# Side-chain recognition between a nanobody and a DUF1905 domain

The target is a DUF1905 domain-containing protein from Actinomycetota.

Target sequence: MSAVYSFDSELWEWTSKTSWFFLDVPESDADDIEERFGRSAAGFGSVRVEVTIGSSTWQTSIFPSKEKETYVLPVKKAIRTAEQLVAGSVARVELTVIID

Starting nanobody, numbered sequentially rather than by an antibody scheme: QVQLVESGGGLVQAGGSLRLACIASGRIDESYTMAWFRQAPGKEREFVAAILQLLGLTYYGESVKGRFTISRDNAKNTVYLQMNRLKPEDTAVYFCAAVSMYGRVSGKEKDFAFWGQGTQVTVSS

Co-folded model of the target and the binder:
Amino acid sequence: MSAVYSFDSELWEWTSKTSWFFLDVPESDADDIEERFGRSAAGFGSVRVEVTIGSSTWQTSIFPSKEKETYVLPVKKAIRTAEQLVAGSVARVELTVIID
Amino acid sequence: QVQLVESGGGLVQAGGSLRLACIASGRIDESYTMAWFRQAPGKEREFVAAILQLLGLTYYGESVKGRFTISRDNAKNTVYLQMNRLKPEDTAVYFCAAVSMYGRVSGKEKDFAFWGQGTQVTVSS
């Protein structure tokens, strides 16, 4: 049975050579994910997920972030364009952990 | 096509150090996870180290923890592997590999999309 998490999160921008965009997983959801799936997580502590925002559903990974003290979810440009998301946008996220 | 070019391999005495470099070109940018694998003769390719560049996350195989350090020079689009306290069992061809952070990201060989040609490291006793 897959674990499903639903939450609102504000898209934030991180700039290096170019701009990258992330959503934070709320700490309570991240703690639950870590406890239930952390030992079987893919390399680098990542957790494979299926994400739905608006009409978009895709597969990606969430990554632990020491700075944010939670998992962060990278949001590629195709999704941001389709869902009209910019930094500061609040997205309703449906996140399903994928168990291989 | 994307290219990963390794350099810095060679012959070194046990206890010595080497620094490998992997120069990336094409569409491989800071959003890629970069990794080193190695293969000794007659053995399977073994995960050595990886860096998820954008988030600064590093990971090491058990046999190299505490001795090897992976790092990146963003200005040169280059990833380094500093290998200290080398042992004869570190002798292998070392390969650079890359995969997008948006794809499946793991320490498993099969999940890496791009590979270099390898550089030989030989550690004499």
């Amino acid at each position: 049975m897959s674990a499903v998490y639903s939450f609102d999160s504000e898209l934030w921008e991180w700039t290096s050579k170019t701009s990258w965009f992330f959503l934070d997983v709320p700490e309570s959801d991240a703690d639950d994910i870590e406890e239930r799936f952390g030992r079987s997580a893919a390399g680098f502590g990542s957790v494979r997920v299926e994400v739905t925002i608006g009409s978009s559903t895709w597969q990606t990974s969430i990554f632990p972030s020491k700075e944010k003290e939670t998992y962060v979810l990278p949001v590629k440009k195709a999704i941001r364009t389709a869902e009209q998301l910019v930094a500061g946008s609040v997205a309703r996220v449906e996140l399903t952990v994928i168990i291989d | 096509q994307v290219q990963l070019v390794e350099s810095g391999g060679g012959l070194v005495q046990a206890g010595g150090s080497l620094r490998l470099a992997c120069i990336a070109s094409g569409r491989i940018d800071e959003s890629y996870t970069m990794a080193w694998f190695r293969q000794a003769p007659g053995k399977e390719r073994e995960f050595v180290a990886a860096i998820l560049q954008l988030l600064g996350l590093t990971y090491y195989g058990e046999s190299v923890k505490g001795r090897f350090t992976i790092s990146r020079d963003n200005a040169k689009n280059t990833v380094y592997l500093q290998m200290n306290r080398l042992k004869p069992e570190d002798t292998a061809v070392y390969f650079c590999a890359a995969v997008s952070m948006y794809g499946r990201v793991s320490g498993k060989e099969k999940d890496f999309a791009f590979w270099g040609q390898g550089t030989q490291v030989t550690v004499s006793s």

Every structure and outcome here comes from prediction, and no binding has been measured.

## CDR3 beside the target's R48

The first design makes the CDR3 substitution R104→F and outperforms the starting nanobody in silico. The arginine forms a salt bridge with target D100, but also sits near the like-charged target R48. Phenylalanine gives up the bridge and rests against R48, plausibly turning a repulsive neighbor into a packing partner. This design becomes the template, the basis for further comparison.

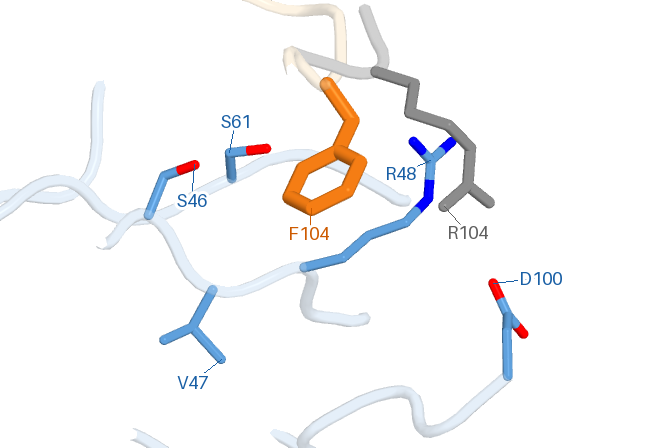
R104→F near target R48, S61 and D100, with the old side chain gray, the new one orange and target residues blue. Only one of the repeated predictions is pictured each time, with dashes for its possible hydrogen bonds; the text goes by what most predictions agree on, which may be fewer bonds.

## CDR2 and CDR3 across the aromatic surface

Combining L54→A in CDR2 with V105→G in CDR3 is strongly favored by the calculation. The leucine lies against target W14 and W20; alanine keeps the W20 contact and hydrogen-bonds to W14 through its backbone. Glycine loses valine's contact with target F44, while its backbone bonds to target S46 and S61. The pose shifts, perhaps because smaller residues let the main chain settle closer. Neither substitution can be credited alone, and both enter the template.

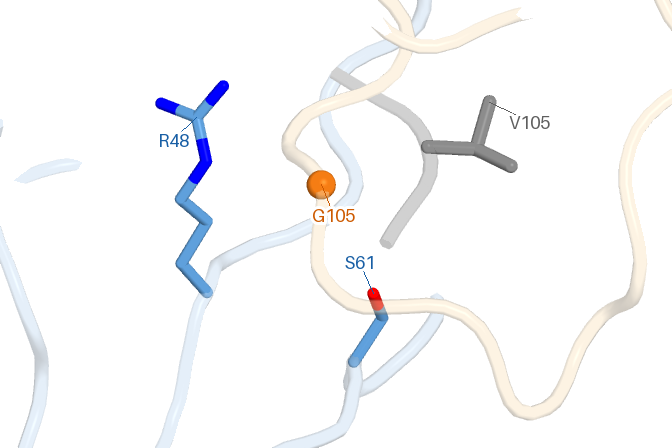
V105→G near target R48 and S61, with the old binder laid onto the new pose.

A54→Y, together with E109→D in CDR3, underperforms by a wide margin in silico. No reliable binding arrangement emerges. Since the binder's E109 only grazes target A42, crowding of tyrosine against target W14 and W20 is the likelier cause, though it is not isolated. The template is unchanged.

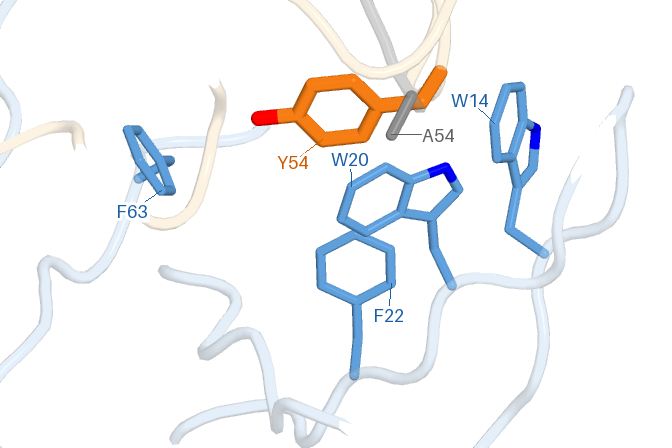
A54→Y among target W14, W20, F22 and F63.

The pair A54→L and F104→S is predicted to be harmless, but offers no gain and is not adopted. Leucine again lies against target W14 and W20, without alanine's backbone bond. Serine abandons the ring's contacts with target R48, V49, Q59, T60 and I98, instead touching target F63 and bonding through its backbone to target S61. New main-chain bonds from the binder's Y102 and G105 may compensate, or the two substitutions may offset each other.

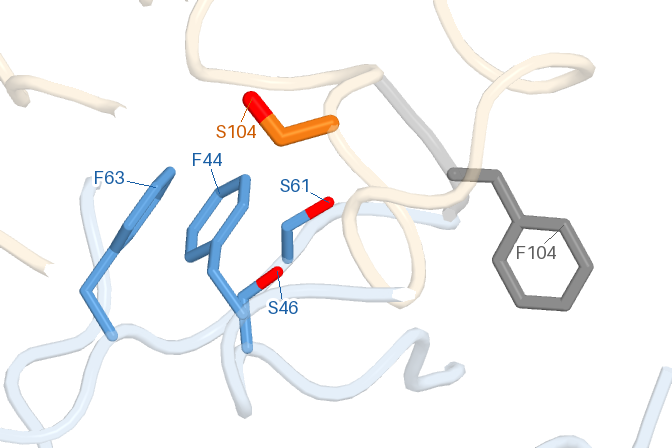
F104→S near target F44, S46, S61 and F63, with the old binder laid onto the new pose.

## Around the target's F44 loop

Two CDR2 substitutions, A50→P and Y59→K, are computed to be highly unfavorable and are discarded. Proline still touches target F44, as alanine does. Tyrosine, however, spans target F44 and P64 and hydrogen-bonds to the P64 backbone, whereas lysine reaches only target G43 and F44. The pose shifts. Both the lost link to P64 and proline's restriction of the backbone could contribute.

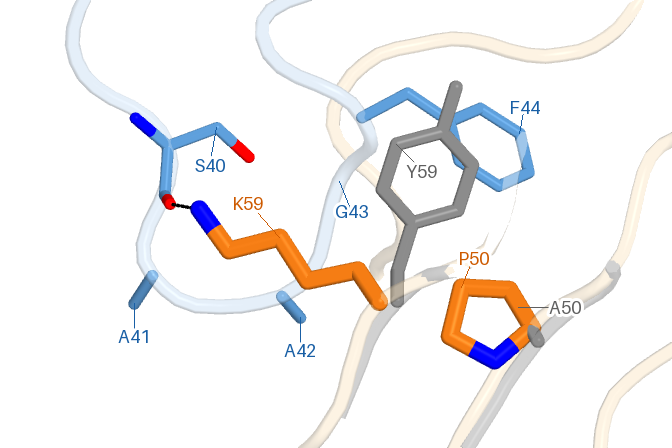
Y59→K and A50→P near target A42, G43 and F44, with the old binder laid onto the new pose.

On its own, Y59→F is strongly disfavored by the calculation, and the template keeps tyrosine. The model can no longer place the nanobody with confidence. As only a hydroxyl is removed, the hydrogen bond to the backbone of target P64 appears important, a reading consistent with the lysine design.

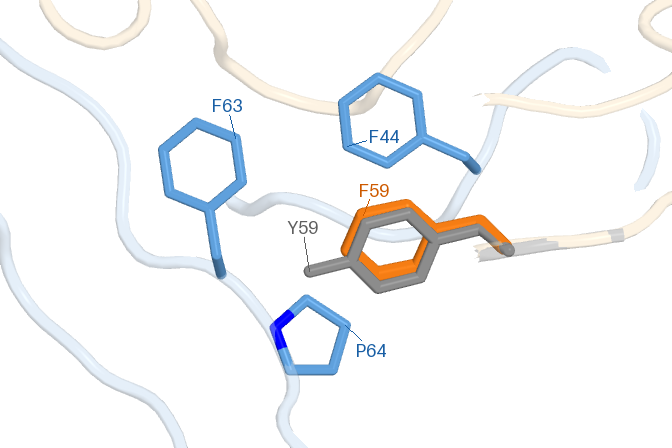
Y59→F near target F44, F63 and P64, with the variant laid onto the earlier pose.

F112→N, in CDR3, is predicted to be harmful and is not retained. Phenylalanine helps enclose target F44, but the smaller, polar asparagine makes no lasting contact with the target. The pose moves, and backbone bonds from the binder's A54 and Y102 disappear. The ring probably steadies the interface beyond its own contact.

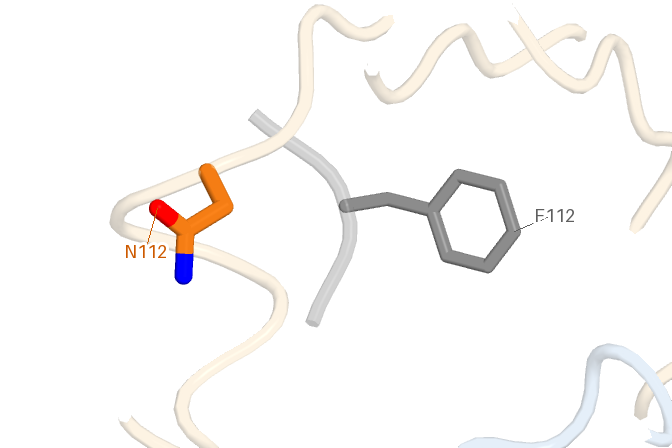
F112→N, with the old binder laid onto the new pose and no target residue near enough to draw.

With L57→I in CDR2 and K108→G in CDR3, the next design outperforms the template in silico and replaces it. Isoleucine touches target S65 just as leucine does, while glycine only brushes target A42 and G43, where lysine leans on A42. The binder's K110 also loses both its proximity to the like-charged target R48 and its salt bridge with target D100. These contacts do not clearly explain the gain or assign it to either substitution.

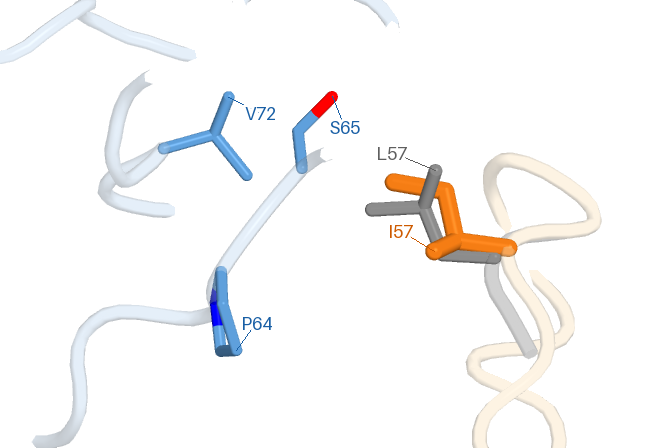
L57→I beside target P64, S65 and V72.

## The CDR3 backbone and the CDR1 edge

The calculation strongly disfavors G105→E, so glycine stays. In the template, this residue's backbone bonds to target S46 and S61; with glutamate, no dependable complex is predicted. A long, charged side chain probably cannot be accommodated where the main chain runs so close to the target.

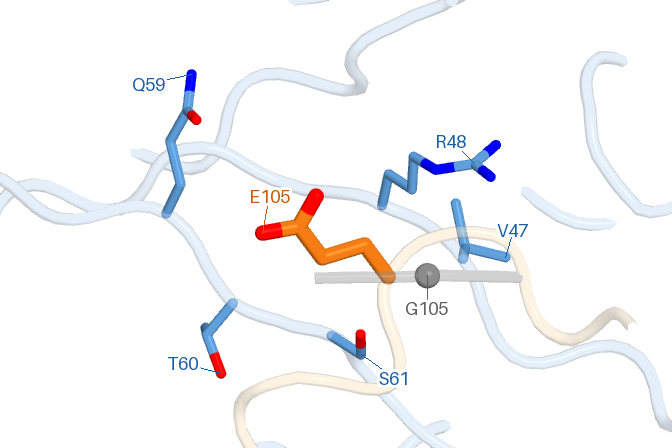
G105→E near target V47, R48, T60 and S61, with the variant laid onto the earlier pose.

In CDR1, E30→S is computed to be neutral and is not carried forward. Glutamate hydrogen-bonds to target S16, W20 and the backbone of K17, whereas serine merely grazes W20. Those bonds seem to add little, perhaps because water can satisfy the same groups at the edge of an interface.

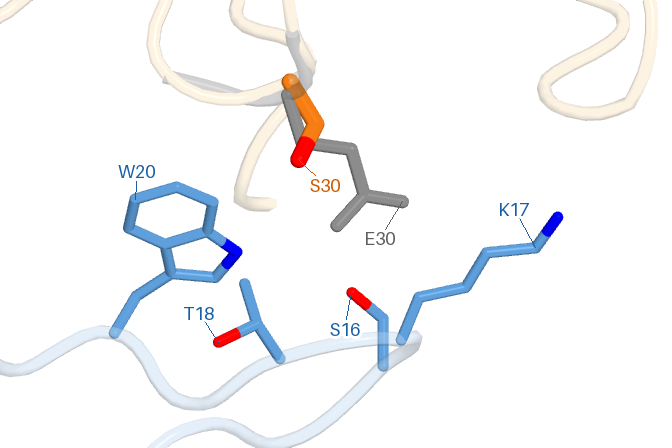
E30→S beside target S16, K17, T18 and W20.

## Side chains along CDR3

F104→I underperforms in silico, leaving the template as it is. Phenylalanine lies across target R48, Q59, T60 and I98, but isoleucine contacts target F44 and F63 instead and bonds through its backbone to target S61. The binder's Y102 and G103 lose their backbone bonds to target T60 and S61, respectively. New bonds elsewhere in the loop apparently do not repay these losses.

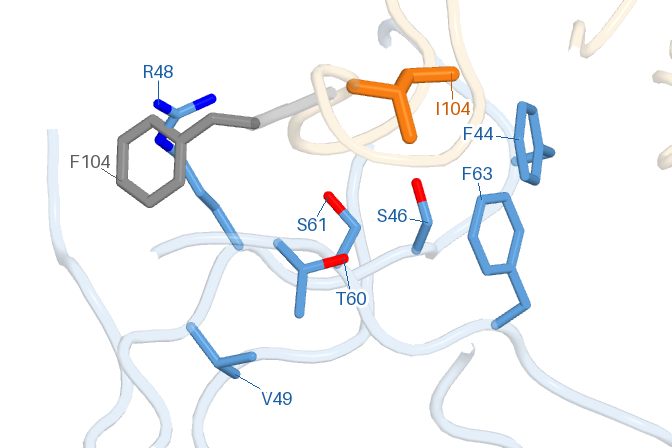
F104→I among target F44, R48, T60, S61 and F63.

Pairing I57→G with the CDR3 substitution D111→F is predicted to be very harmful, and neither is kept. The substitutions remove the side chain touching target S65 and the carboxylate forming a salt bridge with target R48. The prediction settles on no convincing placement, and either loss could be responsible.

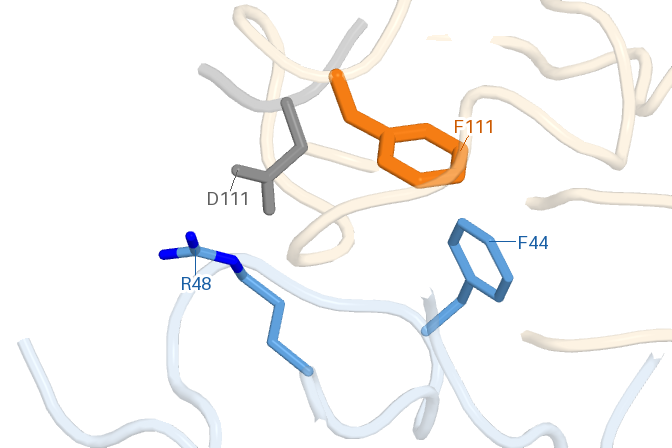
D111→F near target F44 and R48.

F104→L is computed to be unfavorable and is set aside. Like isoleucine, leucine moves to target F44 and F63, and the same backbone bonds from the binder's Y102 and G103 are lost, although its own backbone bonds to target R48 and S61. Hydrophobicity alone therefore seems insufficient, and a flat ring may fit better against R48. The neutral design containing serine and L54 cautions against calling the ring indispensable.

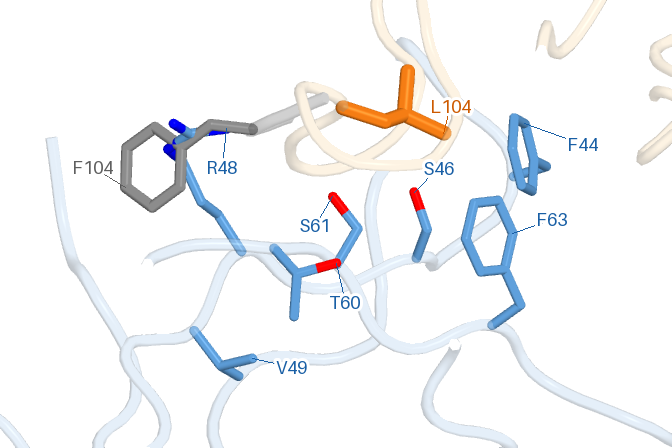
F104→L among target F44, R48, T60, S61 and F63.

The double CDR3 substitution Y102→F and G107→L falls far behind the template in silico and is dropped. The nanobody adopts a different pose. Tyrosine contacts target P74 and K76, with a backbone bond to target T60; phenylalanine instead lies among target W20, F22, F63 and P74. Leucine touches target F44 but lacks glycine's backbone bonds to target F44 and S46. Added nonpolar contact seemingly cannot replace the original fit, though the two effects are inseparable.

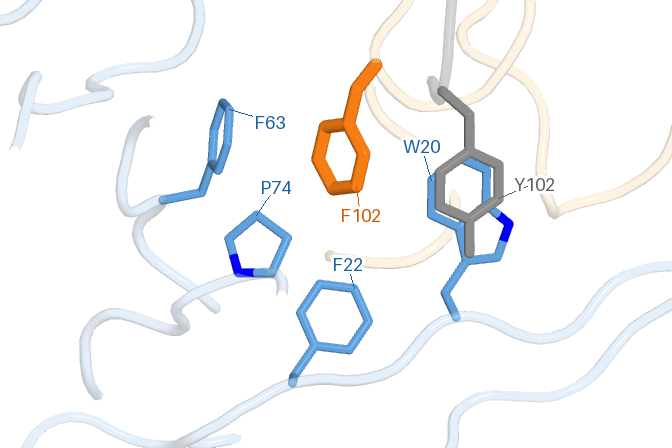
Y102→F among target W20, F22, F63 and P74, with the old binder laid onto the new pose.

S106→G with F112→D is disfavored by the calculation and goes no further. Serine only skims the target from F44 to R48, while phenylalanine rests on target F44; neither replacement holds a contact. The binder's G107 also loses its backbone bonds. The result echoes F112→N and points toward the missing ring, although greater flexibility at position 106 may contribute.

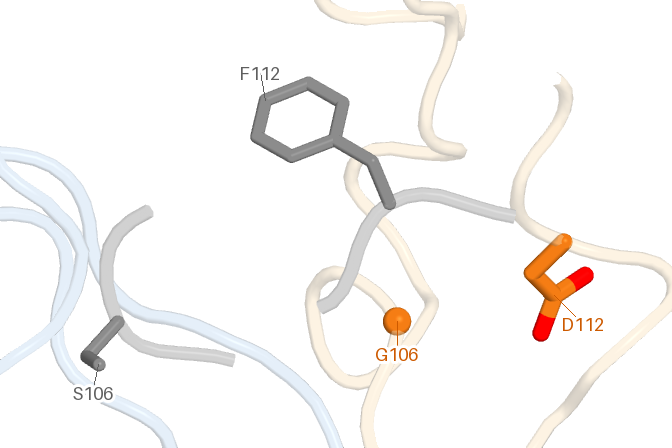
S106→G and F112→D, with the old binder laid onto the new pose and no target residue near enough to draw.

G103→Q makes essentially no computed difference, and the template retains glycine. Glutamine preserves a backbone bond to target S61, though the bond between the two main chains is lost. Its side chain finds no partner, suggesting that this position has room for one but little use for it.

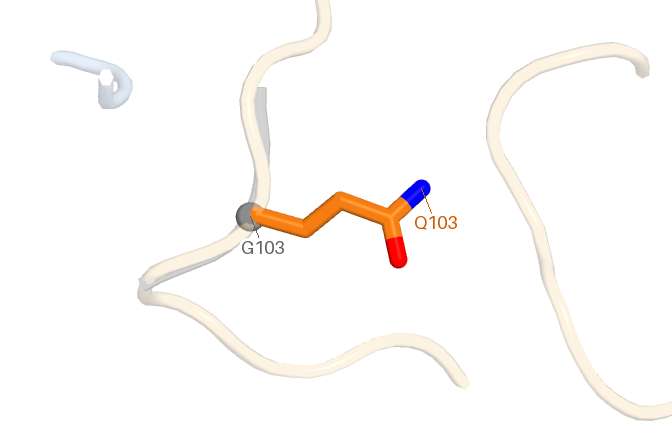
G103→Q, with no target residue near enough to draw.

## Near the target's W20 and S61

Introducing S31→E in CDR1 alongside A54→E is computed to be highly unfavorable, and the design is rejected. Both original residues are small and touch target W20, and alanine's backbone also bonds to target W14. With the glutamates, the model finds no trustworthy arrangement. Burying charge against these tryptophans is a plausible cost, but either site could dominate.

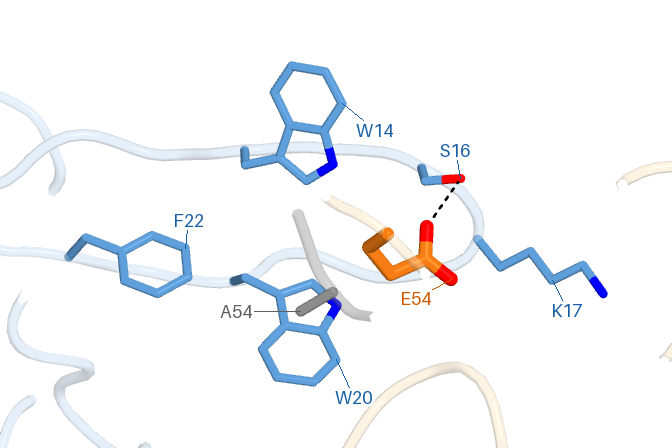
A54→E near target W14, S16, K17, W20 and F22.

S31→D combined with G105→P underperforms heavily in silico and is not adopted. Aspartate replaces serine's packing against target W20 with a hydrogen bond, while the binder's neighboring E30 loses its bonds to target K17 and W20. Proline keeps backbone bonds to target S46 and S61 and adds contact with target S61 and F63. The contacts alone hardly explain so large a decline; adjacent negative charges or a constrained CDR3 might.

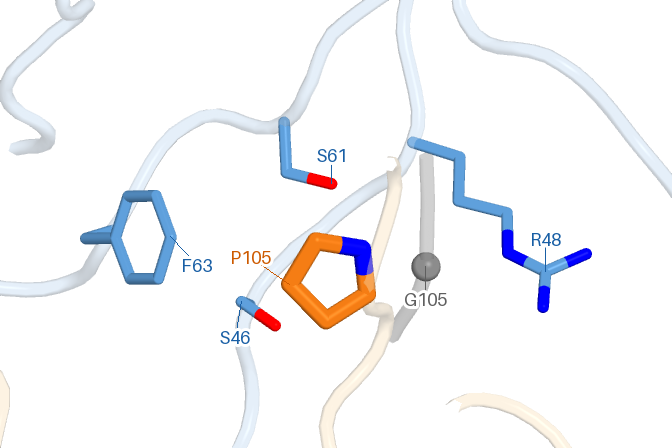
G105→P beside target S46, R48, S61 and F63.

## The assembled interface

The best design overall carries L54→A, L57→I, R104→F, V105→G and K108→G. It far outperforms the starting nanobody in silico, and its interface is predicted with confidence.

Final sequence: QVQLVESGGGLVQAGGSLRLACIASGRIDESYTMAWFRQAPGKEREFVAAILQALGITYYGESVKGRFTISRDNAKNTVYLQMNRLKPEDTAVYFCAAVSMYGFGSGGEKDFAFWGQGTQVTVSS

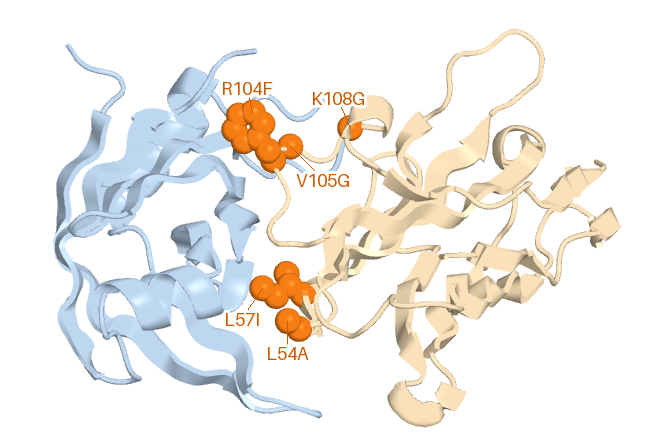
The whole final complex, with the target pale blue, the binder pale orange and side chains that differ from the start shown as orange spheres.

The predictions favor a binder that surrounds target F44 with aromatic side chains. Single substitutions support tyrosine at binder position 59, whose hydroxyl reaches the backbone of target P64, and phenylalanine at 112. Beside target R48, they favor phenylalanine at binder position 104 over arginine, isoleucine or leucine. The binder's D111 supplies a complementary charge there, though its contribution is not isolated.

CDR3 also recognizes the target through its main chain: binder Y102, G103, G105 and G107 bond to target T60, S61, S46 and F44. Glycine is the preferred choice at 105 and, on less direct evidence, at 107, while 103 tolerates glutamine. Binder L52, L55 and M101 provide nonpolar cover for the target's aromatic surface, although they are never varied. Near target W14 and W20, the favored design has small, uncharged residues at binder positions 31 and 54; leucine at 54 also appears acceptable, and E30 can give way to serine.

The calculations argue against removing the hydroxyl of binder Y59, making position 112 polar or placing glutamate at 105. From paired substitutions only, they also suggest avoiding acidic residues at 31 and 54, tyrosine at 54 and proline at 50 or 105.